# Fitting an antibody Fv to a bacterial eL8/eL30/eS12/Gadd45 domain protein

A phenylalanine in a loop near the C terminus was the lone aromatic residue at our binding site. It belonged to the target, a bacterial ribosomal protein eL8/eL30/eS12/Gadd45 domain-containing protein. Every structure and outcome here was predicted, with no affinity measurements behind it.

Target sequence: MSREQLRLLGLARRAGAVVVGTEAVRRSLRRGELGVVVLAGDCSRRVEEKVGRLARYRGVPTIVGPEAAELGRILGKGPVGSAGVKRGELARGILQSRSLDFSSTSVEER

Starting antibody Fv: VH: QITLKESGPTLVKPTQTLTLTCTFSGFVFTLGEIFISWIRQPPGKALEWLALINGLDKKFNNPSLKSRLTVTKDTSKNQVVLTMTNMDPVDTATYYCARLRSNGSFGYWGQGTLVTVSS VL: DIQMTQSPSSLSTSVGDRVTITCRASQGIKKNLAWYQQKPGKAPKLLIYEASYLQSGVASRFSGSGSGTDFTFTISSLQPEDVATYFCQQASRKTVTFGQGTKLEIK

Structure prediction before any mutation:
């Protein structure tokens, strides 16, 4: 995540718009409540499979955040493997402030 | 704990093909926002970017070296492999693998492996 | 391709001094610039990302500024452990380019 995305995540936490933890995130995904999912940079394969697959199935974008310890500090918690931001202005802001995207137009060999 | 480690030959003769493996742990490589990069540094010289690959098999090569480079992945083994053809003494360098973040910076580096190209 | 030019190429100064290193991009890269420290025989260590943001766990005496083409890296008060080579790096327009480095020594 970029610095601007981290700032917006902090705002979302203070606004009560953040869901923390794998099971809470999965519950909110099933209810259609989330606009974006954040996975810790060191999240386990199990967390990625349980949260990431469900997010993709539900059409909710997933972004990679800092490591679980740092993500937890930003969210005022212990280590956090996954978090979600409720649909709304802050989730849209986080998606719109995506930084460099090497997936779009690099020099590629075929 | 995120780690990366380079492995492969340390001595290669001119014209031979170099194959290096980056073995990583502590993160899931199947996410499209995570790239692993190969970067080299000749002794006493600048770092030079070689290639990028993500877990969805999106690849980018340094245009000045594109004809000599192949990067591949084996997600099940947590490995990325660099192949570089027609090695020359000027290719003598420390070769690193590193993880590129979406903010455009390399937060995690392997220790590097020195590859010497000499007859 | 985007060229990154660092200045100076080497610098010798005293403990406690303020150190300034500059990096210039041949084309505008907004704030897409990082700074690294590298000690002999070691991999680079990320210090600054997005031109001005301190990486977690990095000492606060390190700072960065700039946007567009002109960027500055500063050590507010040089410490003995800061003897190293420093590099800028851009990742913009689907390329990665490193500056040639600045070797920092203590008198």
């Amino acid at each position: 995540m970029s610095r601007e995305q981290l700032r917006l995540l902090g705002l979302a936490r203070r606004a009560g718009a953040v869901v923390v933890g794998t099971e809470a995130v999965r519950r909110s995904l099933r209810r259609g409540e989330l606009g974006v999912v954040v996975l810790a940079g060191d999240c386990s394969r199990r967390v990625e499979e349980k949260v990431g697959r469900l997010a993709r199935y539900r059409g909710v974008p997933t972004i990679v955040g800092p490591e679980a310890a740092e993500l937890g500090r930003i969210l005022g918690k212990g280590p956090v493997g996954s978090a979600g931001v409720k649909r709304g202005e802050l989730a849209r802001g986080i998606l719109q402030s995506r930084s460099l995207d090497f997936s779009s137009t690099s020099v590629e060999e075929r | 704990q995120i780690t990366l480690k380079e492995s492969g030959p340390t001595l290669v003769k001119p014209t031979q093909t170099l194959t290096l493996t980056c073995t990583f742990s502590g993160f899931v490589f199947t996410l499209g926002e995570i790239f692993i990069s190969w970067i080299r540094q000749p002794p006493g010289k600048a770092l030079e970017w070689l290639a990028l690959i993500n877990g969805l098999d999106k690849k980018f090569n340094n245009p000045s070296l594109k004809s000599r480079l192949t990067v591949t992945k084996d997600t099940s083994k947590n490995q990325v492999v660099l192949t570089m053809t027609n090695m020359d003494p000027v290719d003598t360098a420390t070769y690193y693998c590193a993880r590129l973040r979406s903010n455009g910076s390399f937060g995690y580096w392997g220790q590097g492996t020195l590859v010497t190209v000499s007859s | 391709d985007i060229q990154m030019t660092q200045s100076p190429s080497s610098l010798s100064t005293s403990v406690g001094d303020r150190v300034t290193i500059t990096c210039r991009a041949s084309q505008g890269i907004k704030k897409n610039l990082a700074w690294y420290q590298q000690k002999p025989g070691k991999a680079p260590k990320l210090l600054i990302y997005e031109a001005s943001y301190l990486q977690s766990g990095v000492a606060s005496r390190f700072s960065g500024s700039g946007s567009g083409t002109d960027f500055t890296f500063t050590i507010s008060s040089l410490q003995p452990e800061d003897v190293a080579t420093y590099f800028c790096q851009q990742a913009s327009r689907k390329t990665v380019t490193f500056g040639q480095g600045t070797k920092l020594e203590i008198k």

Numbering ran sequentially along each chain, with no antibody scheme. In the starting model, that phenylalanine, target F102, lay among heavy-chain F35, L52, F60 and L100 and light-chain A91 and V96. Heavy-chain CDR1 covered target L39, E48 and V64, while light-chain CDR2 met target S2 and R3. Each design was built on and compared with the best so far, called the reference.

## Heavy-chain F60V and light-chain A91M

The first design changed two neighbors of target F102, shrinking heavy-chain F60 in CDR2 and lengthening light-chain A91 in CDR3. Predicted binding was essentially unchanged, so the starting Fv stayed the reference. The valine met target V107 instead, the methionine reached target L100 and F102, and heavy-chain L100 lost contact with target F102. Gains and losses may have cancelled.

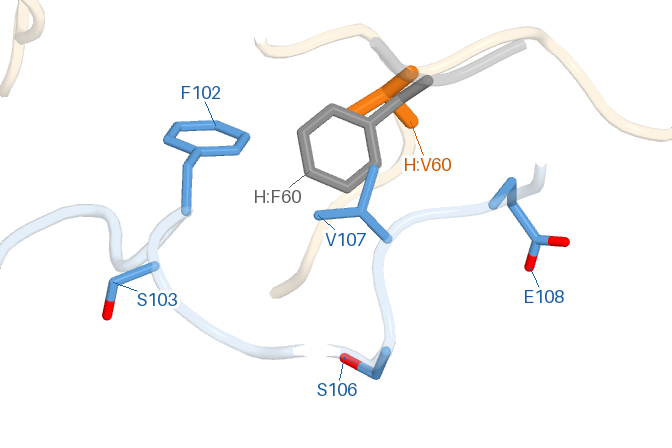
Heavy-chain F60V near target F102 and V107, with the old side chain gray, the new one orange and target residues blue. Only one of the repeated predictions is pictured each time, with dashes for its possible hydrogen bonds; a bond that most other predictions lack is treated as absent in the text.

## Heavy-chain S102I

Heavy-chain S102 in CDR3, which hydrogen-bonded to the backbone of target M1, became isoleucine. The design ranked far lower and was dropped. No reliable bound arrangement emerged, suggesting that this spot had little room for a bulky, branched side chain.

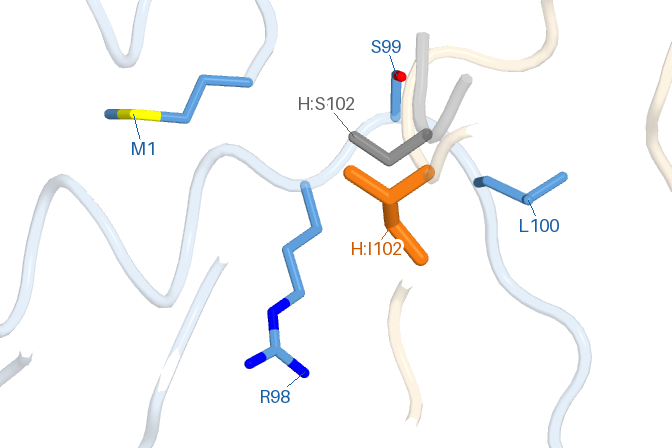
Heavy-chain S102I with target M1, S99 and L100.

## Heavy-chain F35H and L100V, light-chain K94V

Heavy-chain F35 in CDR1 and L100 in CDR3 both pressed against target F102, while light-chain K94 in CDR3 grazed target F102, S104 and S106. With all three mutated, predicted binding was greatly reduced, and the complex could not be modelled with confidence. A polar histidine and a shorter valine may have degraded the phenylalanine's hydrophobic surroundings, though no mutation was isolated.

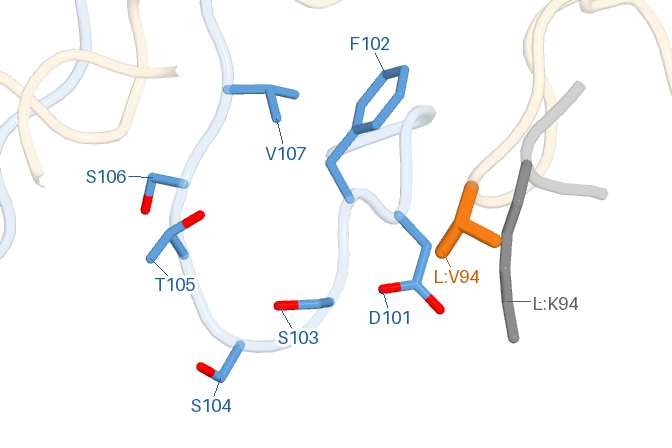
Light-chain K94V beside the target stretch from D101 to V107.

## Heavy-chain L31I

Heavy-chain L31 in CDR1, resting on target L39, E48 and V64, was exchanged for its isomer. This design ranked higher and became the reference. Isoleucine kept target E48 and V64 but gave up L39. Elsewhere, heavy-chain L100 gained contact with target L100, and light-chain E50 with target R3. The benefit may therefore have come from a small resettling of the whole interface.

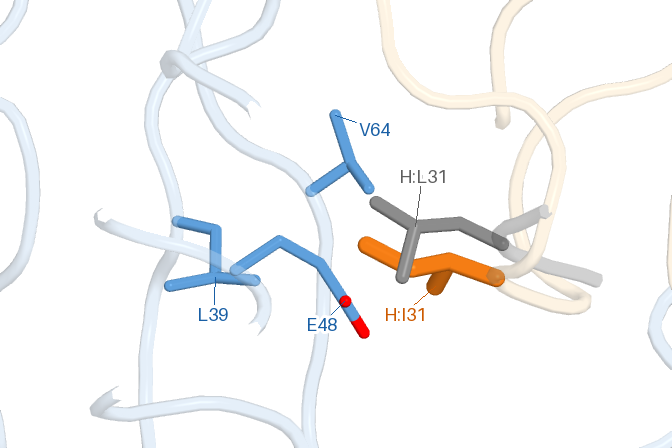
Heavy-chain L31I with target L39, E48 and V64.

## Heavy-chain V28E, K58L and G104I

One mutation fell in each heavy-chain CDR: V28 had leaned on target E48, K58 had brushed target F102 and S104, and G104 had just reached target L100. The design came out far behind in the prediction, with no dependable placement on the target. Charge repulsion between the new glutamate and target E48 was one plausible cause, and crowding where glycine had been was another.

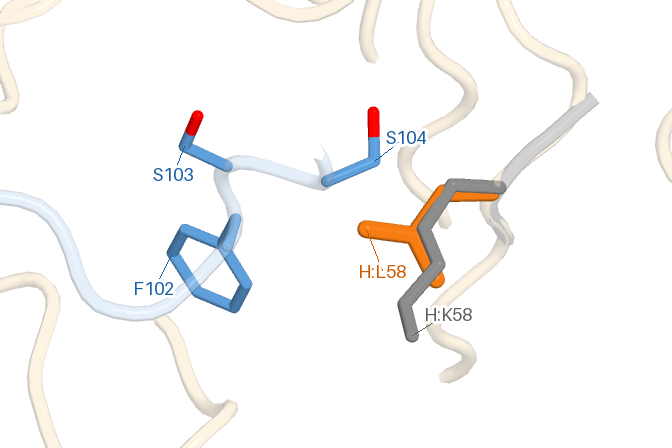
Heavy-chain K58L, laid onto the earlier design's pose, with target F102, S103 and S104.

## Heavy-chain E33G and S102G

Next, two side chains were removed. Heavy-chain E33 in CDR1 had lain against target I63 and V64 and formed a salt bridge with target R98. Heavy-chain S102 had made backbone-mediated hydrogen bonds with target M1 and S99. Predicted binding was improved, and both glycines were carried forward.

Heavy-chain G33 only skimmed target V64, and heavy-chain G102 kept just the bond to target S99. Lost contacts hardly explained a gain, but glycine's small size and backbone freedom may have let the loops settle with less strain.

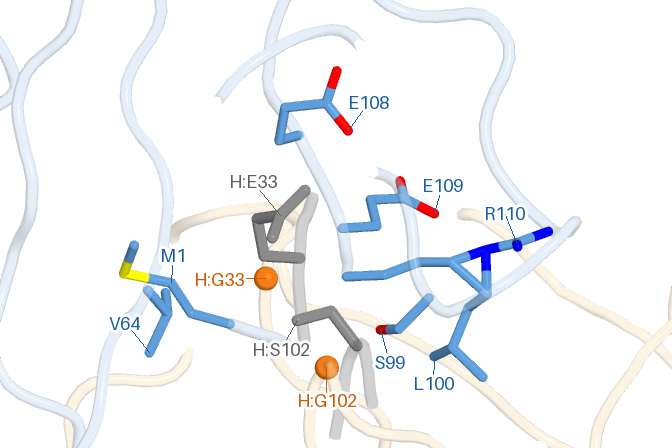
Heavy-chain S102G and E33G with target M1, V64, S99 and L100.

## Heavy-chain G32K and G33N

Adjacent heavy-chain CDR1 glycines then received side chains: G32, which had no lasting target contact, and G33, at the edge of target V64. The result ranked far below the reference. Although the lysine found no steady partner, the asparagine touched target V64 and hydrogen-bonded to its backbone. Target R45 lost heavy-chain V28 and bonded to heavy-chain N78, hinting at an unfavorable shift that the added hydrogen bonds did not repay.

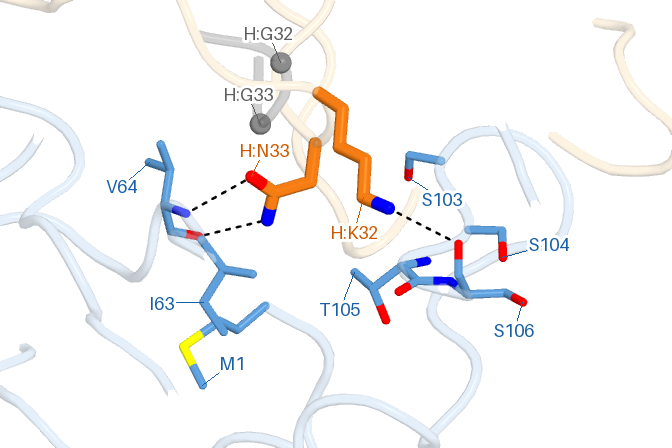
Heavy-chain G33N and G32K with target I63, V64 and S103 to S106.

## Heavy-chain K58T and L100Q

Heavy-chain K58 by now made only a glancing contact with target E109, whereas heavy-chain L100 sat against target L100. Replacing them with threonine and glutamine sharply reduced predicted binding and left the bound arrangement uncertain. A polar amide in a leucine-to-leucine contact seemed the likelier problem, but the two mutations were not separated.

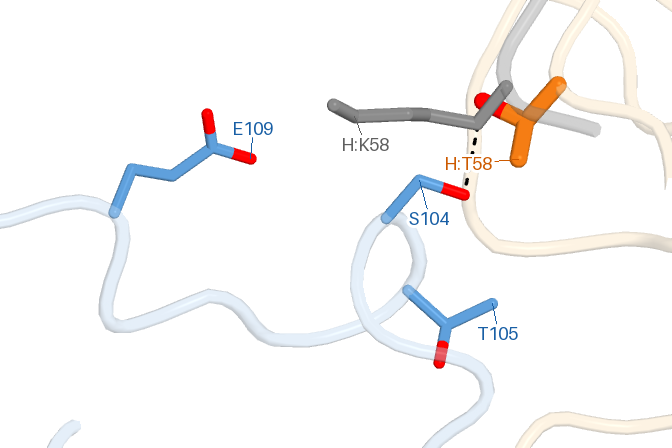
Heavy-chain K58T with target S104, T105 and E109.

## Heavy-chain G33E and light-chain K94G

Heavy-chain G33, lightly touching target V64, returned to glutamate, and light-chain K94, then lying against target F102, became glycine. The pair ranked lower and was discarded. Glutamate recovered target I63 and V64 without its former salt bridge, and the glycine scarcely reached target F102. Either an unpaired charge or thinner cover for the ring could have been responsible.

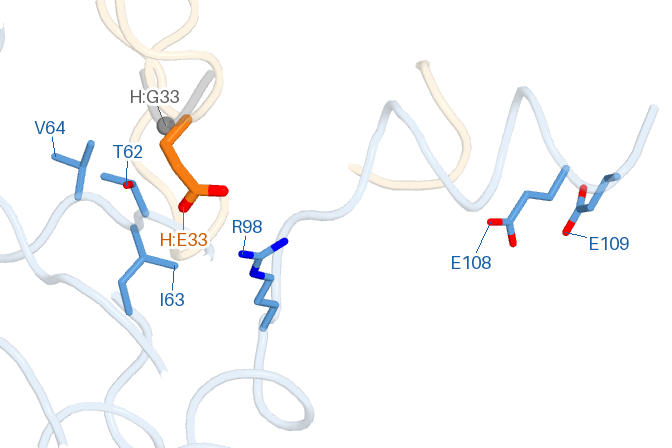
Heavy-chain G33E with target I63, V64 and R98.

## Heavy-chain I31L, G32P and F35L

These mutations all lay in heavy-chain CDR1, where I31 contacted target E48 and V64, G32 had no steady partner, and F35 met target F102. Together they came out ahead in the prediction, giving a new reference.

Heavy-chain L31 regained target L39, the proline grazed target S103, and heavy-chain L35 still held target F102. Light-chain K94 picked up target D101, while heavy-chain V28 lost target C43 and light-chain Y49 lost a hydrogen bond to target R3. Since isoleucine had earlier outranked leucine at heavy-chain 31, the gain perhaps came from proline stiffening the loop or from a better fit around the ring.

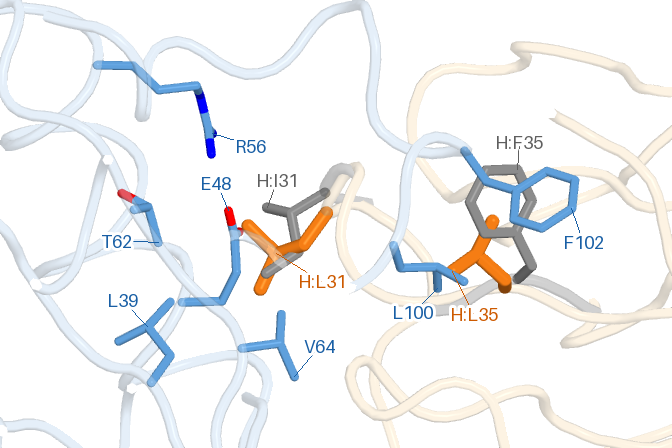
Heavy-chain I31L and F35L with target L39, E48, V64 and F102.

## Heavy-chain T30G and F60Y

Heavy-chain T30 in CDR1, marginally in touch with target E48, lost its side chain, and heavy-chain F60, against target F102, gained a hydroxyl. Predicted binding was reduced, and the reference stood. Tyrosine kept the ring contact, while glycine made no stable contact. The cost may have lain in a looser loop or a polar group at a hydrophobic site.

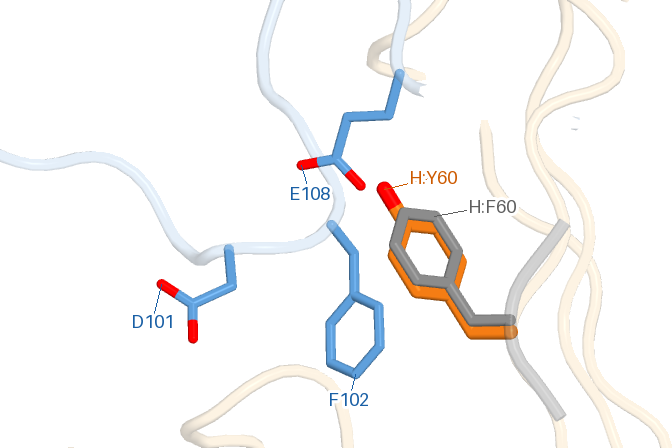
Heavy-chain F60Y with target D101, F102 and E108.

## Heavy-chain G102S and light-chain R93N

Heavy-chain G102, which skirted target M1, S2, S99 and L100, reverted to serine. Light-chain R93 in CDR3, just within reach of target D101, became asparagine. This design fell behind in the prediction. Serine bonded to the backbone of target M1 again and asparagine made a backbone hydrogen bond with target D101, but light-chain K94 lost that aspartate. The result fitted a preference for minimal bulk at heavy-chain 102, without proving it.

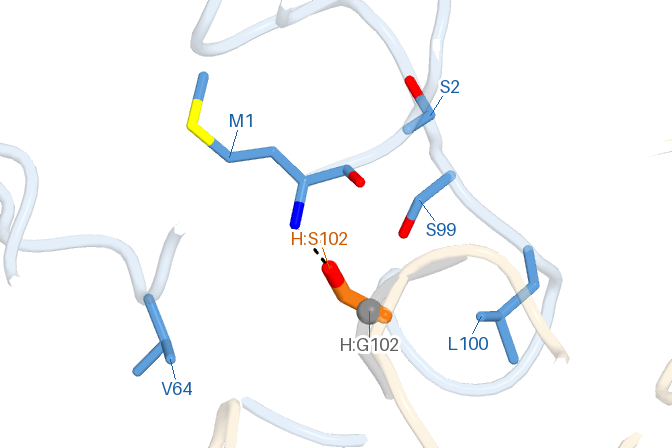
Heavy-chain G102S with target M1, S2, S99 and L100.

## Light-chain K94Y

Light-chain K94, lying along target D101, was changed to tyrosine. The ranking hardly moved, so lysine stayed. Tyrosine made the same contact, and heavy-chain L35 additionally reached target L100. Apparently the positive charge was dispensable when another large side chain filled the space.

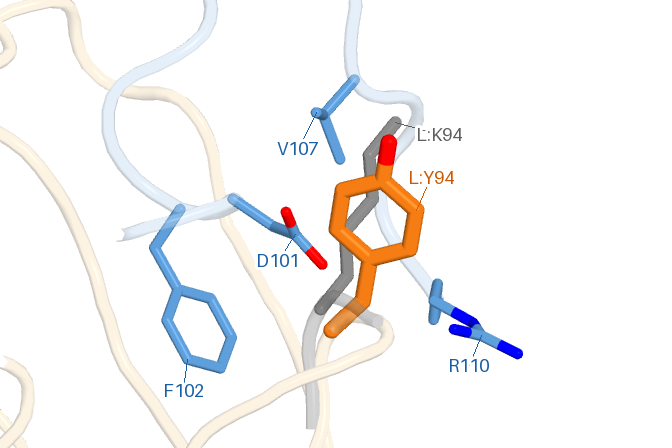
Light-chain K94Y with target D101 and F102.

## Heavy-chain L52I and light-chain R93G

Heavy-chain L52 in CDR2 bordered target F102, and light-chain R93 only brushed target D101. With isoleucine and glycine in their places, the design ranked higher and took over as the reference. Isoleucine maintained the ring contact, glycine lightly touched target D101 and F102, and heavy-chain P32 gained target T105. Different branching, or removal of a little-used arginine, may have helped seat the target loop.

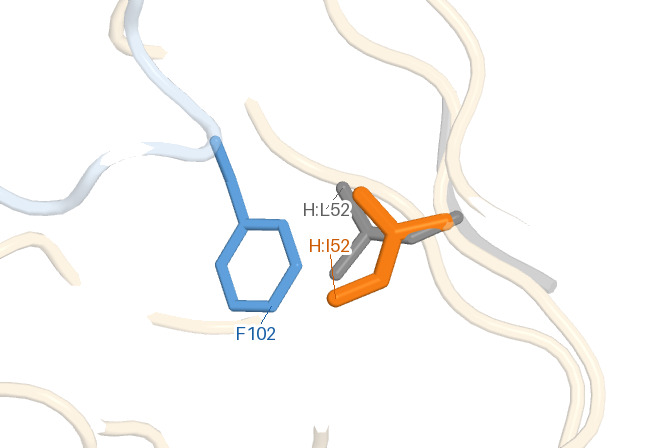
Heavy-chain L52I with target F102.

## Heavy-chain Y108R

Heavy-chain Y108 in CDR3, which rested on target E67 and hydrogen-bonded to it, became arginine. Predicted binding stayed about level, and tyrosine was retained. Arginine formed a salt bridge with the same glutamate, seemingly an even trade for the ring and its hydroxyl.

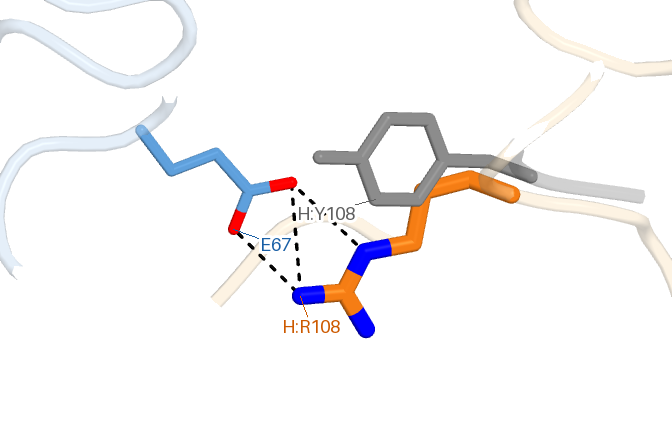
Heavy-chain Y108R with target E67.

## Heavy-chain I52L and S105G, light-chain K94G

Heavy-chain I52, beside target F102, went back to leucine. Glycine replaced both heavy-chain S105, a CDR3 residue without a steady target partner, and light-chain K94, which contacted target D101. The design ranked much lower.

Leucine still met target F102, but light-chain G94 only grazed target F102 and R110. Heavy-chain P32, N54 and L100 lost their respective contacts with target T105, F102 and L100. Heavy-chain F60 gained target V107, and heavy-chain R99 a salt bridge with target E67, evidently too little to offset what looked like a loosened hold on the target loop.

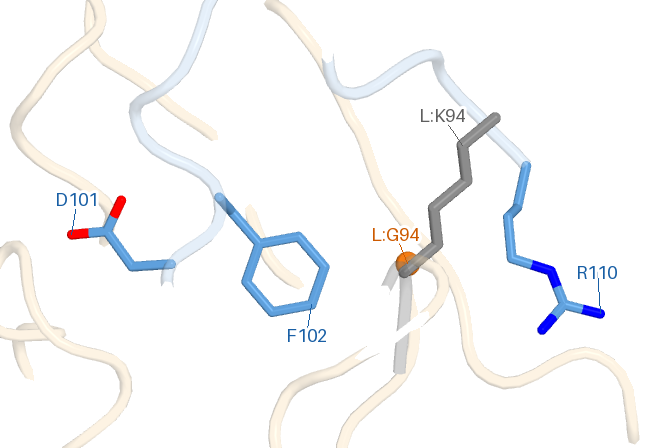
Light-chain K94G with target D101, F102 and R110.

## Heavy-chain I34P and light-chain Y53P

Prolines replaced heavy-chain I34 in CDR1, which contacted target V64, and light-chain Y53 in CDR2, which lay against target R3. Predicted binding dropped steeply, and no trustworthy complex was obtained. Proline restricts the backbone and removes its amide hydrogen, so either mutation could have distorted the structure supporting its contact.

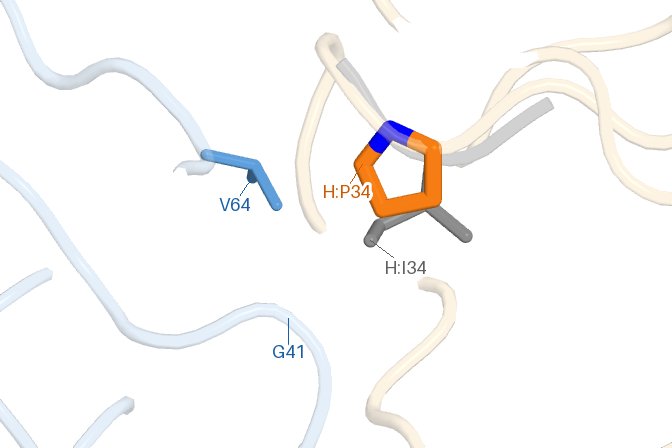
Heavy-chain I34P with target G41 and V64.

## Heavy-chain G32P, E33G, F35L, L52I and S102G, light-chain R93G

The best design overall was the reference established by heavy-chain L52I and light-chain R93G. It carried these six mutations, with heavy-chain 31 back at leucine. It ranked far above the start, and its interface was confidently predicted.

Final sequence: VH: QITLKESGPTLVKPTQTLTLTCTFSGFVFTLPGILISWIRQPPGKALEWLAIINGLDKKFNNPSLKSRLTVTKDTSKNQVVLTMTNMDPVDTATYYCARLRGNGSFGYWGQGTLVTVSS VL: DIQMTQSPSSLSTSVGDRVTITCRASQGIKKNLAWYQQKPGKAPKLLIYEASYLQSGVASRFSGSGSGTDFTFTISSLQPEDVATYFCQQASGKTVTFGQGTKLEIK

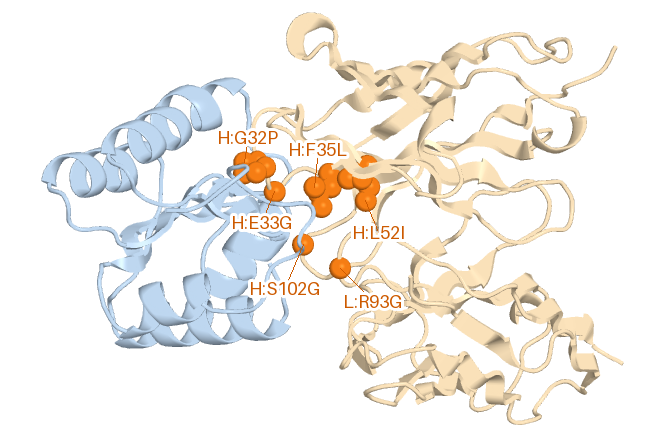
The whole final complex, with the target pale blue, the binder pale orange and side chains that differ from the start as orange spheres.

What, then, did this target want? The predictions favored a hydrophobic enclosure for target F102, built from heavy-chain L35, I52, F60 and L100 and light-chain V96, with heavy-chain N54 bonding to the loop's backbone. They also favored aliphatic side chains at heavy-chain 31 and 34 over target V64. Around these patches, heavy-chain R99 bonded to the backbone of target G41, and light-chain Y49, E50 and Y53 offered aromatic and acidic partners to target R3. Tyrosine or arginine at heavy-chain 108 suited target E67, and lysine or tyrosine at light-chain 94 suited target D101.

Higher-ranked designs had glycine at heavy-chain 33 and 102 and light-chain 93, and proline at heavy-chain 32. The clearest thing to avoid was bulk at heavy-chain 102. On the less certain evidence of combined mutations, the predictions also disfavored polar replacements in the hydrophobic enclosure, an acid facing target E48, a small residue at light-chain 94, and proline at heavy-chain 34 or light-chain 53. Overall, they appeared to favor a comfortable nonpolar fit over extra hydrogen bonds.